Designing an antibody Fv against a WYL domain-containing protein

The target is a WYL domain-containing protein from Gemmatimonadaceae, with this sequence: MNIAICDAIRARRLLRFSYGGYERIVEPHYYGVNTAGHEAVSGWLVGGWSASEPEPGWRMFLVDAMSDVAATADSFEGPREGYNANDPHFVRVYCQLET

The starting Fv is: VH: EVKLEESGGGLVQPGRSMKLSCVASGFTFSKVWMNWVRQSPEKGLEWIAQIFRGSPNDETYYSDSVKGRFTISRDDSKSSVYLQMKNLRSEDMGIYYCTWRNSSRANWGQGTSVTVSS VL: DVVMTQTPLSLPVSLGDQASISCRSSQSLQLSEGITLLHWYLQKPGQSPKLLIHRLSNRASGVPDRFSGSGSGTDFTLKISRVEAEDLGVYFCSQSVQIQVTFGGGTKLELK

Backbone model:
């Protein structure tokens, strides 16, 4: 369990990290173990580097593929549309956005 | 209408203590980061401290210039945030603002002046 | 800490002039082409700072469209297309990439 990810979710902070060779900025909403048994973060991708400009939206990020995880001083107001507090893609919850 | 009102500033001798207060209204106080930022002619705007109401404990961060001397706290029943300043130095002199910001909005109080002089 | 450097320190103008204010950061504030955590504040005489532009180019509510922000990486510009009397004051840039928020030293927009 990565404490920094939980801290960012609980304090509603934007999270930055490297993933797939690109820098990502994400509104983290849900963190735990997915149905495939991998530690994962579900969040709203706000931006990131790619060969094409990434479209904002819901993404699942595998924690094993994240590096240089850090919170920013930017915050977000609340859950994005489509947030499920009982997300069926997860079998274990470490932290989730409280509403 | 969001409103932030600071108080508690004034004249203080070096080495002494002072406590600043900020009363907030017009937003959901318990779901935001509250900050103190100071402004001086020499250093301009400096972020000082921030606090988020957490469970079981509040989450706090401090600038290196005040860490160990200043303590930020909050009382959500009074919609208030505080800055306890100990062992004040001349470089702590300035106008102290209580501030709130998210990704698209920000509010700053009017500021309260702190003068550190013997 | 990320150091924010503004130029010029003072910008004398006539009303109706275009104005351009520079901000440079010691590290990249850009995470992607669409996300740059650089903000601009205006402090009018006798007032506290107010948010003007957030995340590079997004005007805060009530900010007129004569204000625009641009830049990339470490180089940022605030432009005012036609300066009005209400625009006079000190402009600050700020970064929020790190928890340790930092501000530029300010640019005073003033009448010639």
């Amino acid at each position: 369990m990565n404490i920094a990810i939980c801290d960012a979710i609980r304090a509603r902070r934007l999270l930055r990290f490297s993933y797939g060779g690109y820098e990502r900025i994400v509104e983290p909403h849900y963190y735990g173990v997915n149905t495939a048994g991998h530690e994962a973060v579900s969040g709203w991708l706000v931006g990131g580097w790619s060969a094409s400009e990434p479209e904002p939206g819901w993404r699942m990020f595998l924690v094993d593929a994240m590096s240089d995880v850090a919170a920013t001083a930017d915050s977000f107001e609340g859950p994005r549309e489509g947030y499920n507090a009982n997300d069926p893609h997860f079998v274990r919850v470490y932290c989730q956005l409280e509403t | 209408e969001v409103k932030l009102e600071e108080s508690g500033g004034g004249l203080v001798q070096p080495g002494r203590s002072m406590k600043l207060s900020c009363v907030a209204s017009g937003f959901t106080f318990s779901k935001v980061w509250m900050n103190w930022v100071r402004q001086s002619p020499e250093k301009g705007l400096e972020w000082i401290a921030q606090i988020f109401r957490g469970s079981p404990n509040d989450e706090t961060y401090y600038s290196d210039s005040v860490k160990g001397r200043f303590t930020i706290s909050r009382d959500d029943s009074k919609s208030s945030v505080y800055l306890q300043m100990k062992n004040l130095r001349s470089e702590d002199m300035g106008i102290y603002y209580c501030t709130w910001r998210n990704s698209s909005r920000a509010n700053w109080g009017q500021g309260t002046s702190v003068t550190v002089s013997s | 800490d990320v150091v924010m450097t503004q130029t010029p320190l003072s910008l004398p103008v006539s009303l109706g002039d275009q104005a351009s204010i520079s901000c440079r950061s010691s590290q990249s504030l850009q995470l992607s082409e669409g996300i740059t955590l650089l903000h601009w504040y205006l402090q009018k005489p006798g007032q506290s700072p107010k948010l003007l532009i957030h995340r590079l180019s997004n005007r805060a509510s009530g900010v007129p469209d004569r204000f625009s922000g641009s830049g990339s990486g470490t180089d940022f510009t605030l432009k005012i297309s036609r300066v009005e009397a209400e625009d006079l004051g000190v402009y600050f840039c700020s970064q929020s990439v790190q928890i340790q928020v930092t501000f530029g030293g300010g640019t005073k927009l003033e009448l010639k």

The target site spans helical residues Asp7, Arg10 and Ala11, strand residues Arg16 and Ile25, and loops around Arg12 to Leu14, Val46 to Glu53 and Ala71 to Glu77. Antibody residues are labelled VH or VL and numbered sequentially along each chain; unlabelled residues belong to the target. All structures and binding effects here are computed, and only experiments could confirm them. Each mutant is built on the baseline, the best design so far, and compared with it.

The first mutant is VH p.Phe52Pro, in CDR-H2, where the phenylalanine rests against target Ala11. Predicted affinity falls sharply. No reliable bound arrangement emerges, perhaps because proline both removes the aromatic surface and constrains the loop backbone.

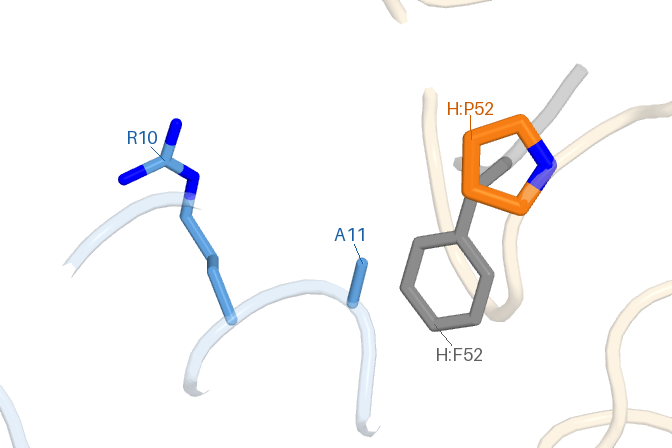
VH p.Phe52Pro near target Arg10 and Ala11, with the old side chain gray, the new one orange and target residues blue. Here and below, any dashes link polar atoms that lie close in one sampled model; the description keeps to bonds found in a majority of the models.

VH p.Glu59Val replaces a CDR-H2 glutamate lying close to the similarly charged target Asp7. Predicted affinity is about unchanged, and the swap is not kept. Valine only grazes Asp7 and Arg10, while VL Leu31 loses its backbone hydrogen bond to Trp49 and VL Ser32 its contact with Gly48. Removing the charge does not appear sufficient by itself.

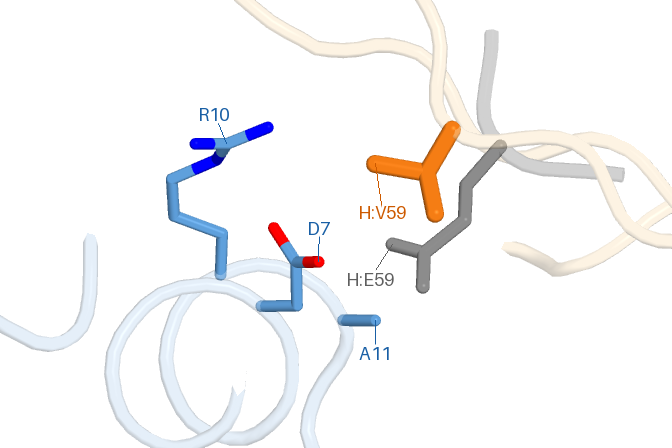
VH p.Glu59Val beside target Asp7, Arg10 and Ala11.

In CDR-L1, VL p.Leu37Arg changes a leucine that sits against target Thr72 and Asp74. The result is a large fall in predicted affinity. The complex cannot be modelled with confidence. Although Asp74 offers an opposite charge, arginine may be too long for the space.

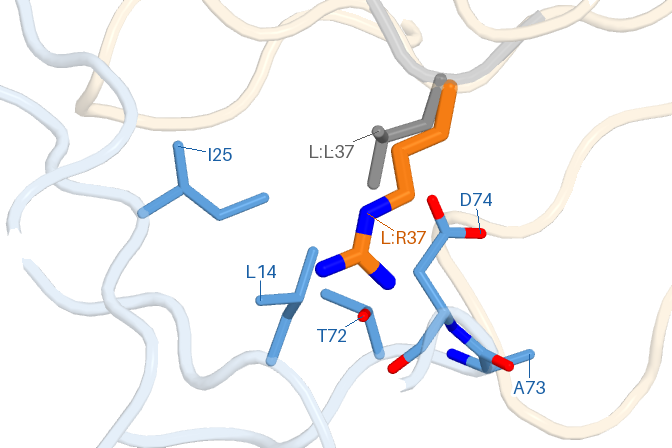
VL p.Leu37Arg overlaid on the baseline pose, with target Leu14, Ile25, Thr72, Ala73 and Asp74.

VL p.Leu31Lys alters a CDR-L1 leucine that contacts target Arg16 and Ile25 and hydrogen-bonds through its backbone to Trp49. Predicted affinity falls steeply. The Fv's placement becomes uncertain, plausibly because a positive charge now stands beside Arg16 in place of a nonpolar contact.

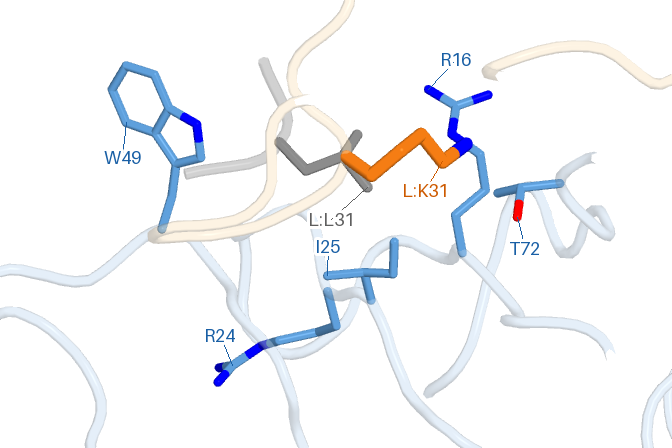
VL p.Leu31Lys overlaid on the baseline pose, near target Arg16, Ile25 and Trp49.

VH p.Glu59Gly removes the acidic side chain near target Asp7 altogether. Predicted affinity rises, and this mutant becomes the baseline. Glycine makes no consistent contact, but VH Ser103 and VL Arg55 gain hydrogen bonds with Ser75, VL Ser96 settles against Asp74, and VH Lys31 no longer lies close to the like-charged Arg12. Since valine also removes the charge, the benefit probably comes from glycine's small size or backbone freedom.

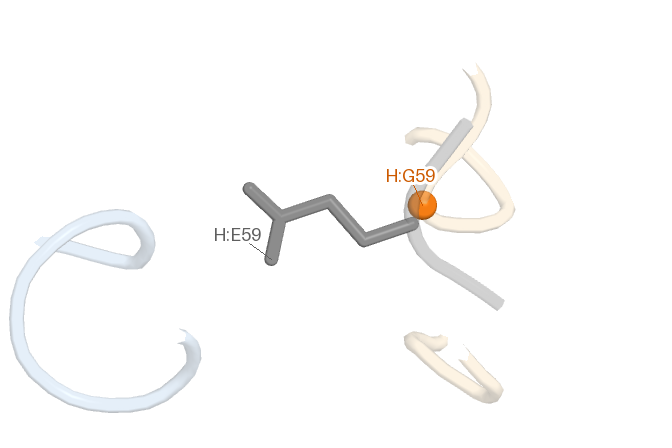
VH p.Glu59Gly, with the earlier Fv overlaid on the mutant's pose and no target residue near enough to draw.

VL p.Ser96Asn changes a CDR-L3 serine that lies against target Ala73 and Asp74, bonding backbone to backbone with the former and hydrogen-bonding to the latter. Predicted affinity falls. There is no dependable model of the new contacts, but the larger amide may not fit where serine approaches the target so closely.

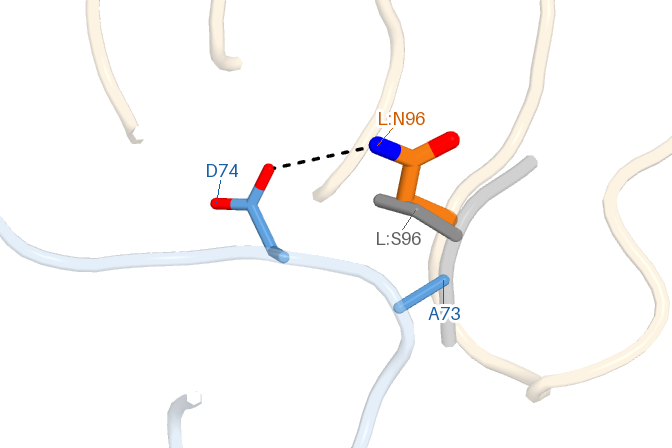
VL p.Ser96Asn beside target Ala73 and Asp74.

In CDR-H1, VH p.Trp33Asn replaces a tryptophan leaning on target Ala11 and Arg13. Predicted affinity rises sharply, and the swap joins the baseline. Asparagine keeps contact with Ala11 and hydrogen-bonds to its backbone. VH Arg53 now meets Arg12 and VH Asp58 forms a salt bridge with Arg10, although VH Ser103 loses its bond to Ser75. A smaller polar residue seems to let CDR-H2 close in on the helix.

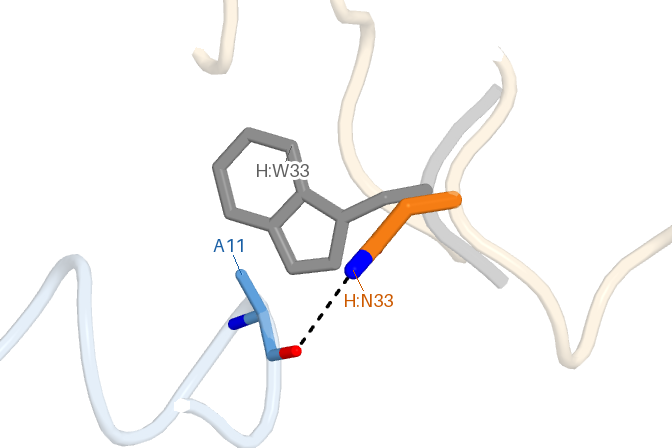
VH p.Trp33Asn beside target Ala11, with the earlier Fv overlaid on the mutant's pose.

VH p.Gly59Ser adds a small side chain where glycine now just brushes target Arg10. Predicted affinity falls, so glycine stays. Serine makes only glancing contact with Asp7 and Arg10, and the salt bridge from VH Asp58 to Arg10 disappears. That neighbouring bridge may depend on a loop shape that glycine allows.

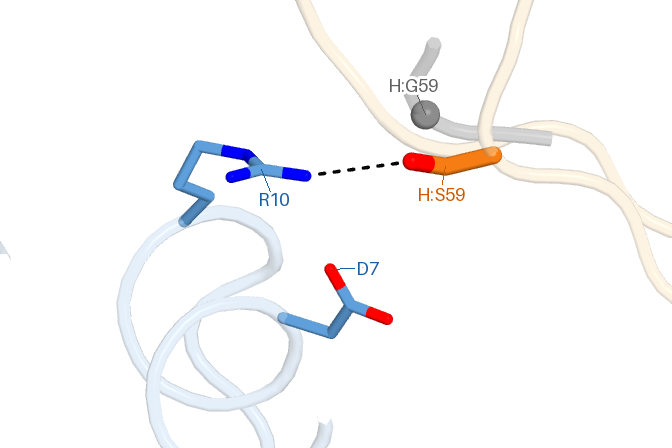
VH p.Gly59Ser near target Asp7 and Arg10.

VH p.Arg53Tyr exchanges a CDR-H2 arginine that lies against target Arg12 despite their shared charge. A large fall in predicted affinity follows. Tyrosine instead contacts Arg10 and hydrogen-bonds to its backbone, while Arg10 loses its contact with VH Phe52 and its salt bridge with VH Asp58. The ring apparently displaces more useful interactions than it supplies.

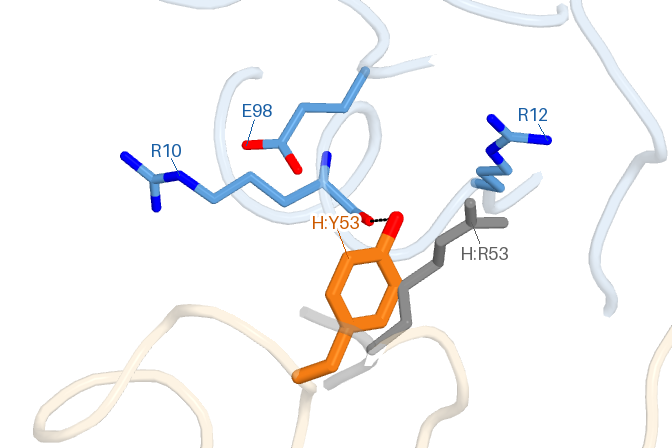
VH p.Arg53Tyr with target Arg10, Arg12 and Glu98.

VH p.Asn33Phe puts an aromatic ring where asparagine touches target Ala11 and bonds to its backbone. Predicted affinity falls far below the baseline. Phenylalanine contacts Ala11 and Arg13, as tryptophan does, and VH Ser103 regains its bond to Ser75. However, the Ala11 hydrogen bond goes, VH Arg53 leaves Arg12, and VH Asp58 loses Arg10. Both aromatics probably hold CDR-H2 away from these partners.

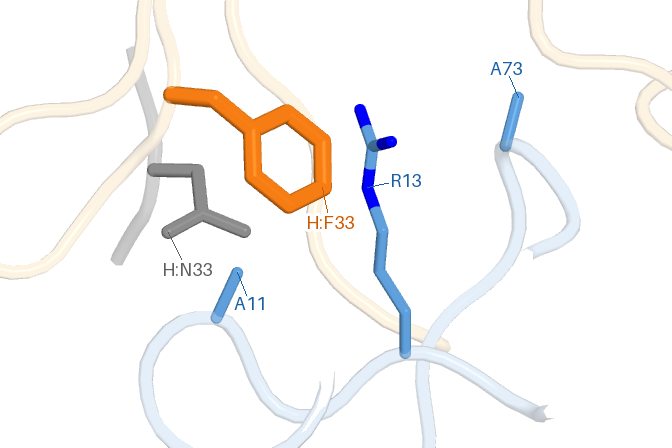
VH p.Asn33Phe with target Ala11, Arg13 and Ala73.

In CDR-L1, VL p.Ser32Leu replaces a serine resting on target Gly48. Predicted affinity rises, making this the new baseline. Leucine reaches Ile25, Val46, Trp49 and Glu53. VL Glu33 gains a backbone hydrogen bond to Glu53, and VL Ile35 meets Trp49 as VL Gln30 loses it. Covering this largely hydrophobic patch is the likely source of the gain.

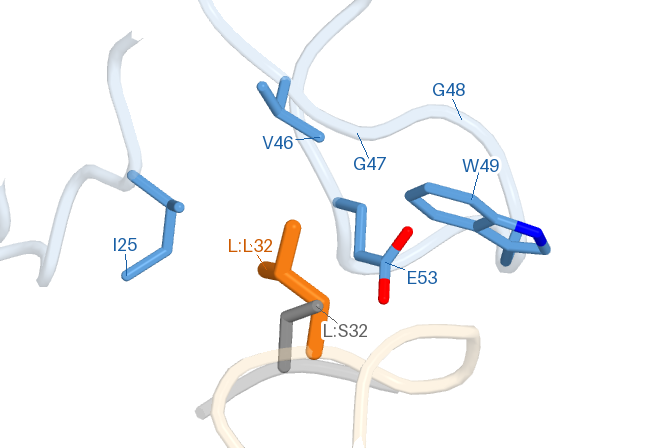
VL p.Ser32Leu among target Ile25, Val46, Gly48, Trp49 and Glu53.

VL p.Val97Gln changes a CDR-L3 valine that only skims target Arg16, Ala71, Thr72 and Ala73. Predicted affinity falls steeply. Glutamine's own contacts are similarly faint and explain little. Elsewhere, VL Leu32 trades Ile25 and Val46 for Tyr22, and VH Tyr61 stops resting on Asp7. These shifts may outweigh new contacts from VL Ile35 to Ile25 and VH Arg101 to Ser75.

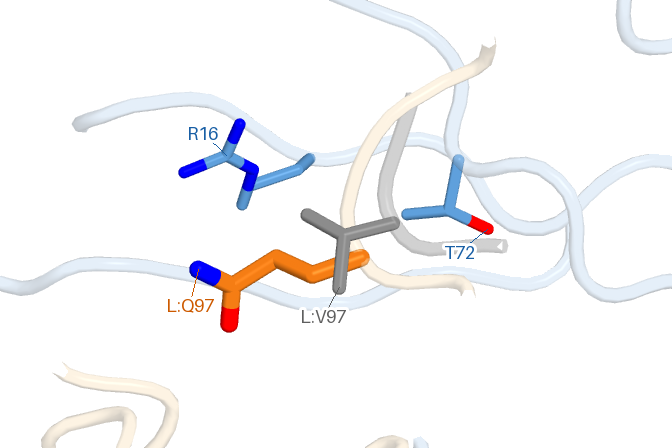
VL p.Val97Gln near target Arg16 and Thr72.

Also in CDR-L3, VL p.Ile99Leu reshapes a side chain lying against target Arg13 and Ala71. Predicted affinity holds about level, and isoleucine stays. Leucine keeps both partners, suggesting that either shape fits. VL Ser96 gains a backbone hydrogen bond with Asp74, while VH Tyr61 loses its hold on Asp7.

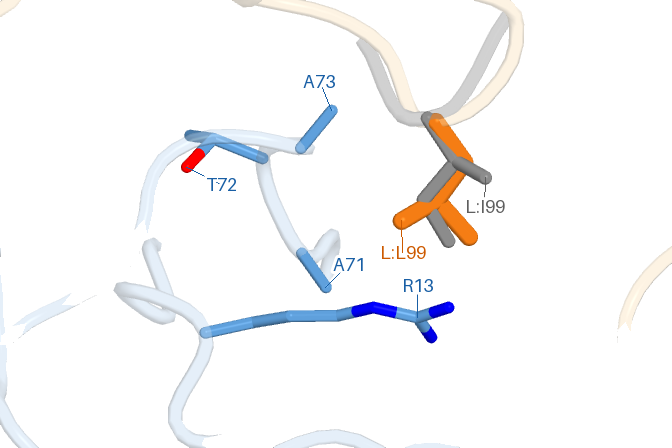
VL p.Ile99Leu with target Arg13, Ala71, Thr72 and Ala73.

VL p.Glu33Ser shortens a CDR-L1 glutamate that lies on target Trp49 and bonds through its backbone to Glu53, bringing like charges close. Predicted affinity falls sharply. No trustworthy complex is obtained, but losing side-chain contact with Trp49 may cost more than relieving the repulsion returns.

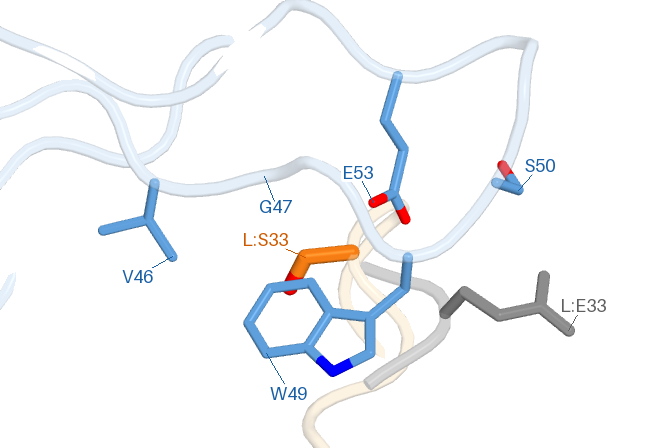
VL p.Glu33Ser overlaid on the baseline pose, near target Val46, Trp49 and Glu53.

VL p.Leu31Phe enlarges the leucine that contacts target Arg16 and Ile25. The fall in predicted affinity is large, and the binding arrangement is left unresolved. With lysine also disfavored, the position appears to need leucine's size and shape as well as its nonpolar character.

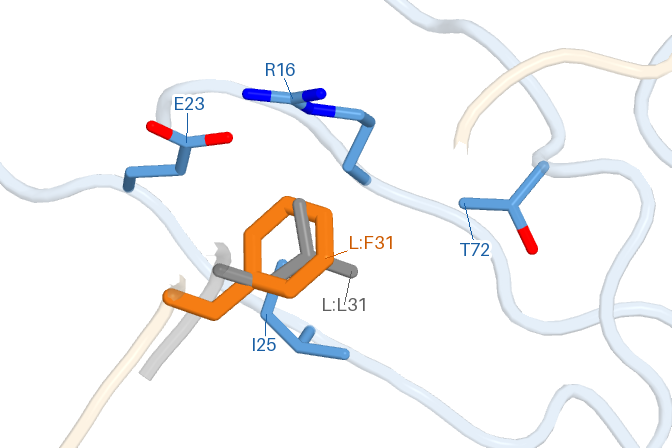
VL p.Leu31Phe overlaid on the baseline pose, with target Arg16, Glu23, Ile25 and Thr72.

VH p.Pro56Asp places an acid in CDR-H2 where proline lightly touches target Arg10. Predicted affinity is essentially unchanged, and proline stays. Aspartate remains at the edge of Arg10 without forming a salt bridge, and VH Tyr61 no longer rests against Asp7. The position may be too peripheral for the charge to help.

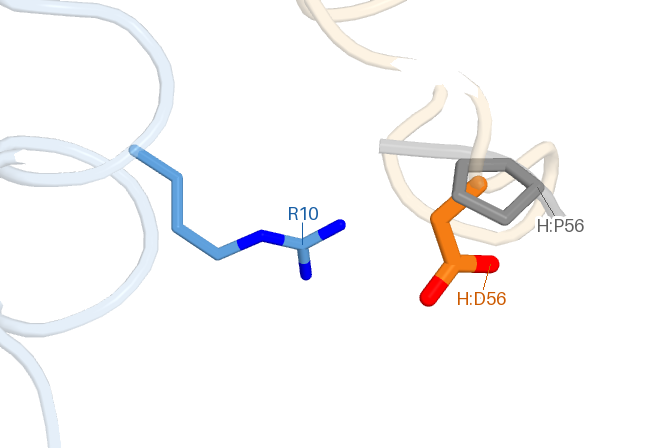
VH p.Pro56Asp near target Arg10.

The best design overall carries VH p.Trp33Asn/p.Glu59Gly and VL p.Ser32Leu. Its predicted affinity is far above that of the starting Fv, and its interface is modelled with confidence. Its sequence is: VH: EVKLEESGGGLVQPGRSMKLSCVASGFTFSKVNMNWVRQSPEKGLEWIAQIFRGSPNDGTYYSDSVKGRFTISRDDSKSSVYLQMKNLRSEDMGIYYCTWRNSSRANWGQGTSVTVSS VL: DVVMTQTPLSLPVSLGDQASISCRSSQSLQLLEGITLLHWYLQKPGQSPKLLIHRLSNRASGVPDRFSGSGSGTDFTLKISRVEAEDLGVYFCSQSVQIQVTFGGGTKLELK

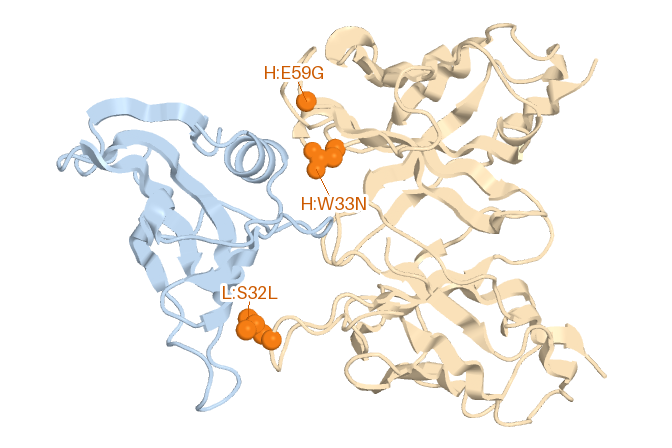
The whole final complex, with the target pale blue, the Fv pale orange and the side chains that differ from the start shown as orange spheres.

Along the target helix, the predictions favor a small polar residue, VH Asn33, bonding to the Ala11 backbone, and glycine at VH position 59. They favor keeping the aromatic VH Phe52 against Asp7, Arg10 and Ala11, VH Arg53 against Arg12, and the acidic VH Asp58 paired with Arg10. Over the Ile25, Val46 and Trp49 patch, they favor medium-sized aliphatic side chains, VL Leu31 and VL Leu32, with the longer VL Glu33 lying on Trp49. Target Asp74 is held by salt bridges from VH Arg101 and VL Arg55, hydrogen bonds from VL His39 and the compact VL Ser96, and contact with VL Leu37. Either isoleucine or leucine serves at VL position 99.

The predictions argue against aromatics at VH position 33, proline at VH 52, tyrosine at VH 53 and serine at VH 59. In VL, they disfavor lysine or phenylalanine at 31, serine at 33, arginine at 37, and larger amide side chains at 96 and 97. They also counsel against replacing a residue merely because it sits near a like charge, since its packing and its effect on neighbours may matter more.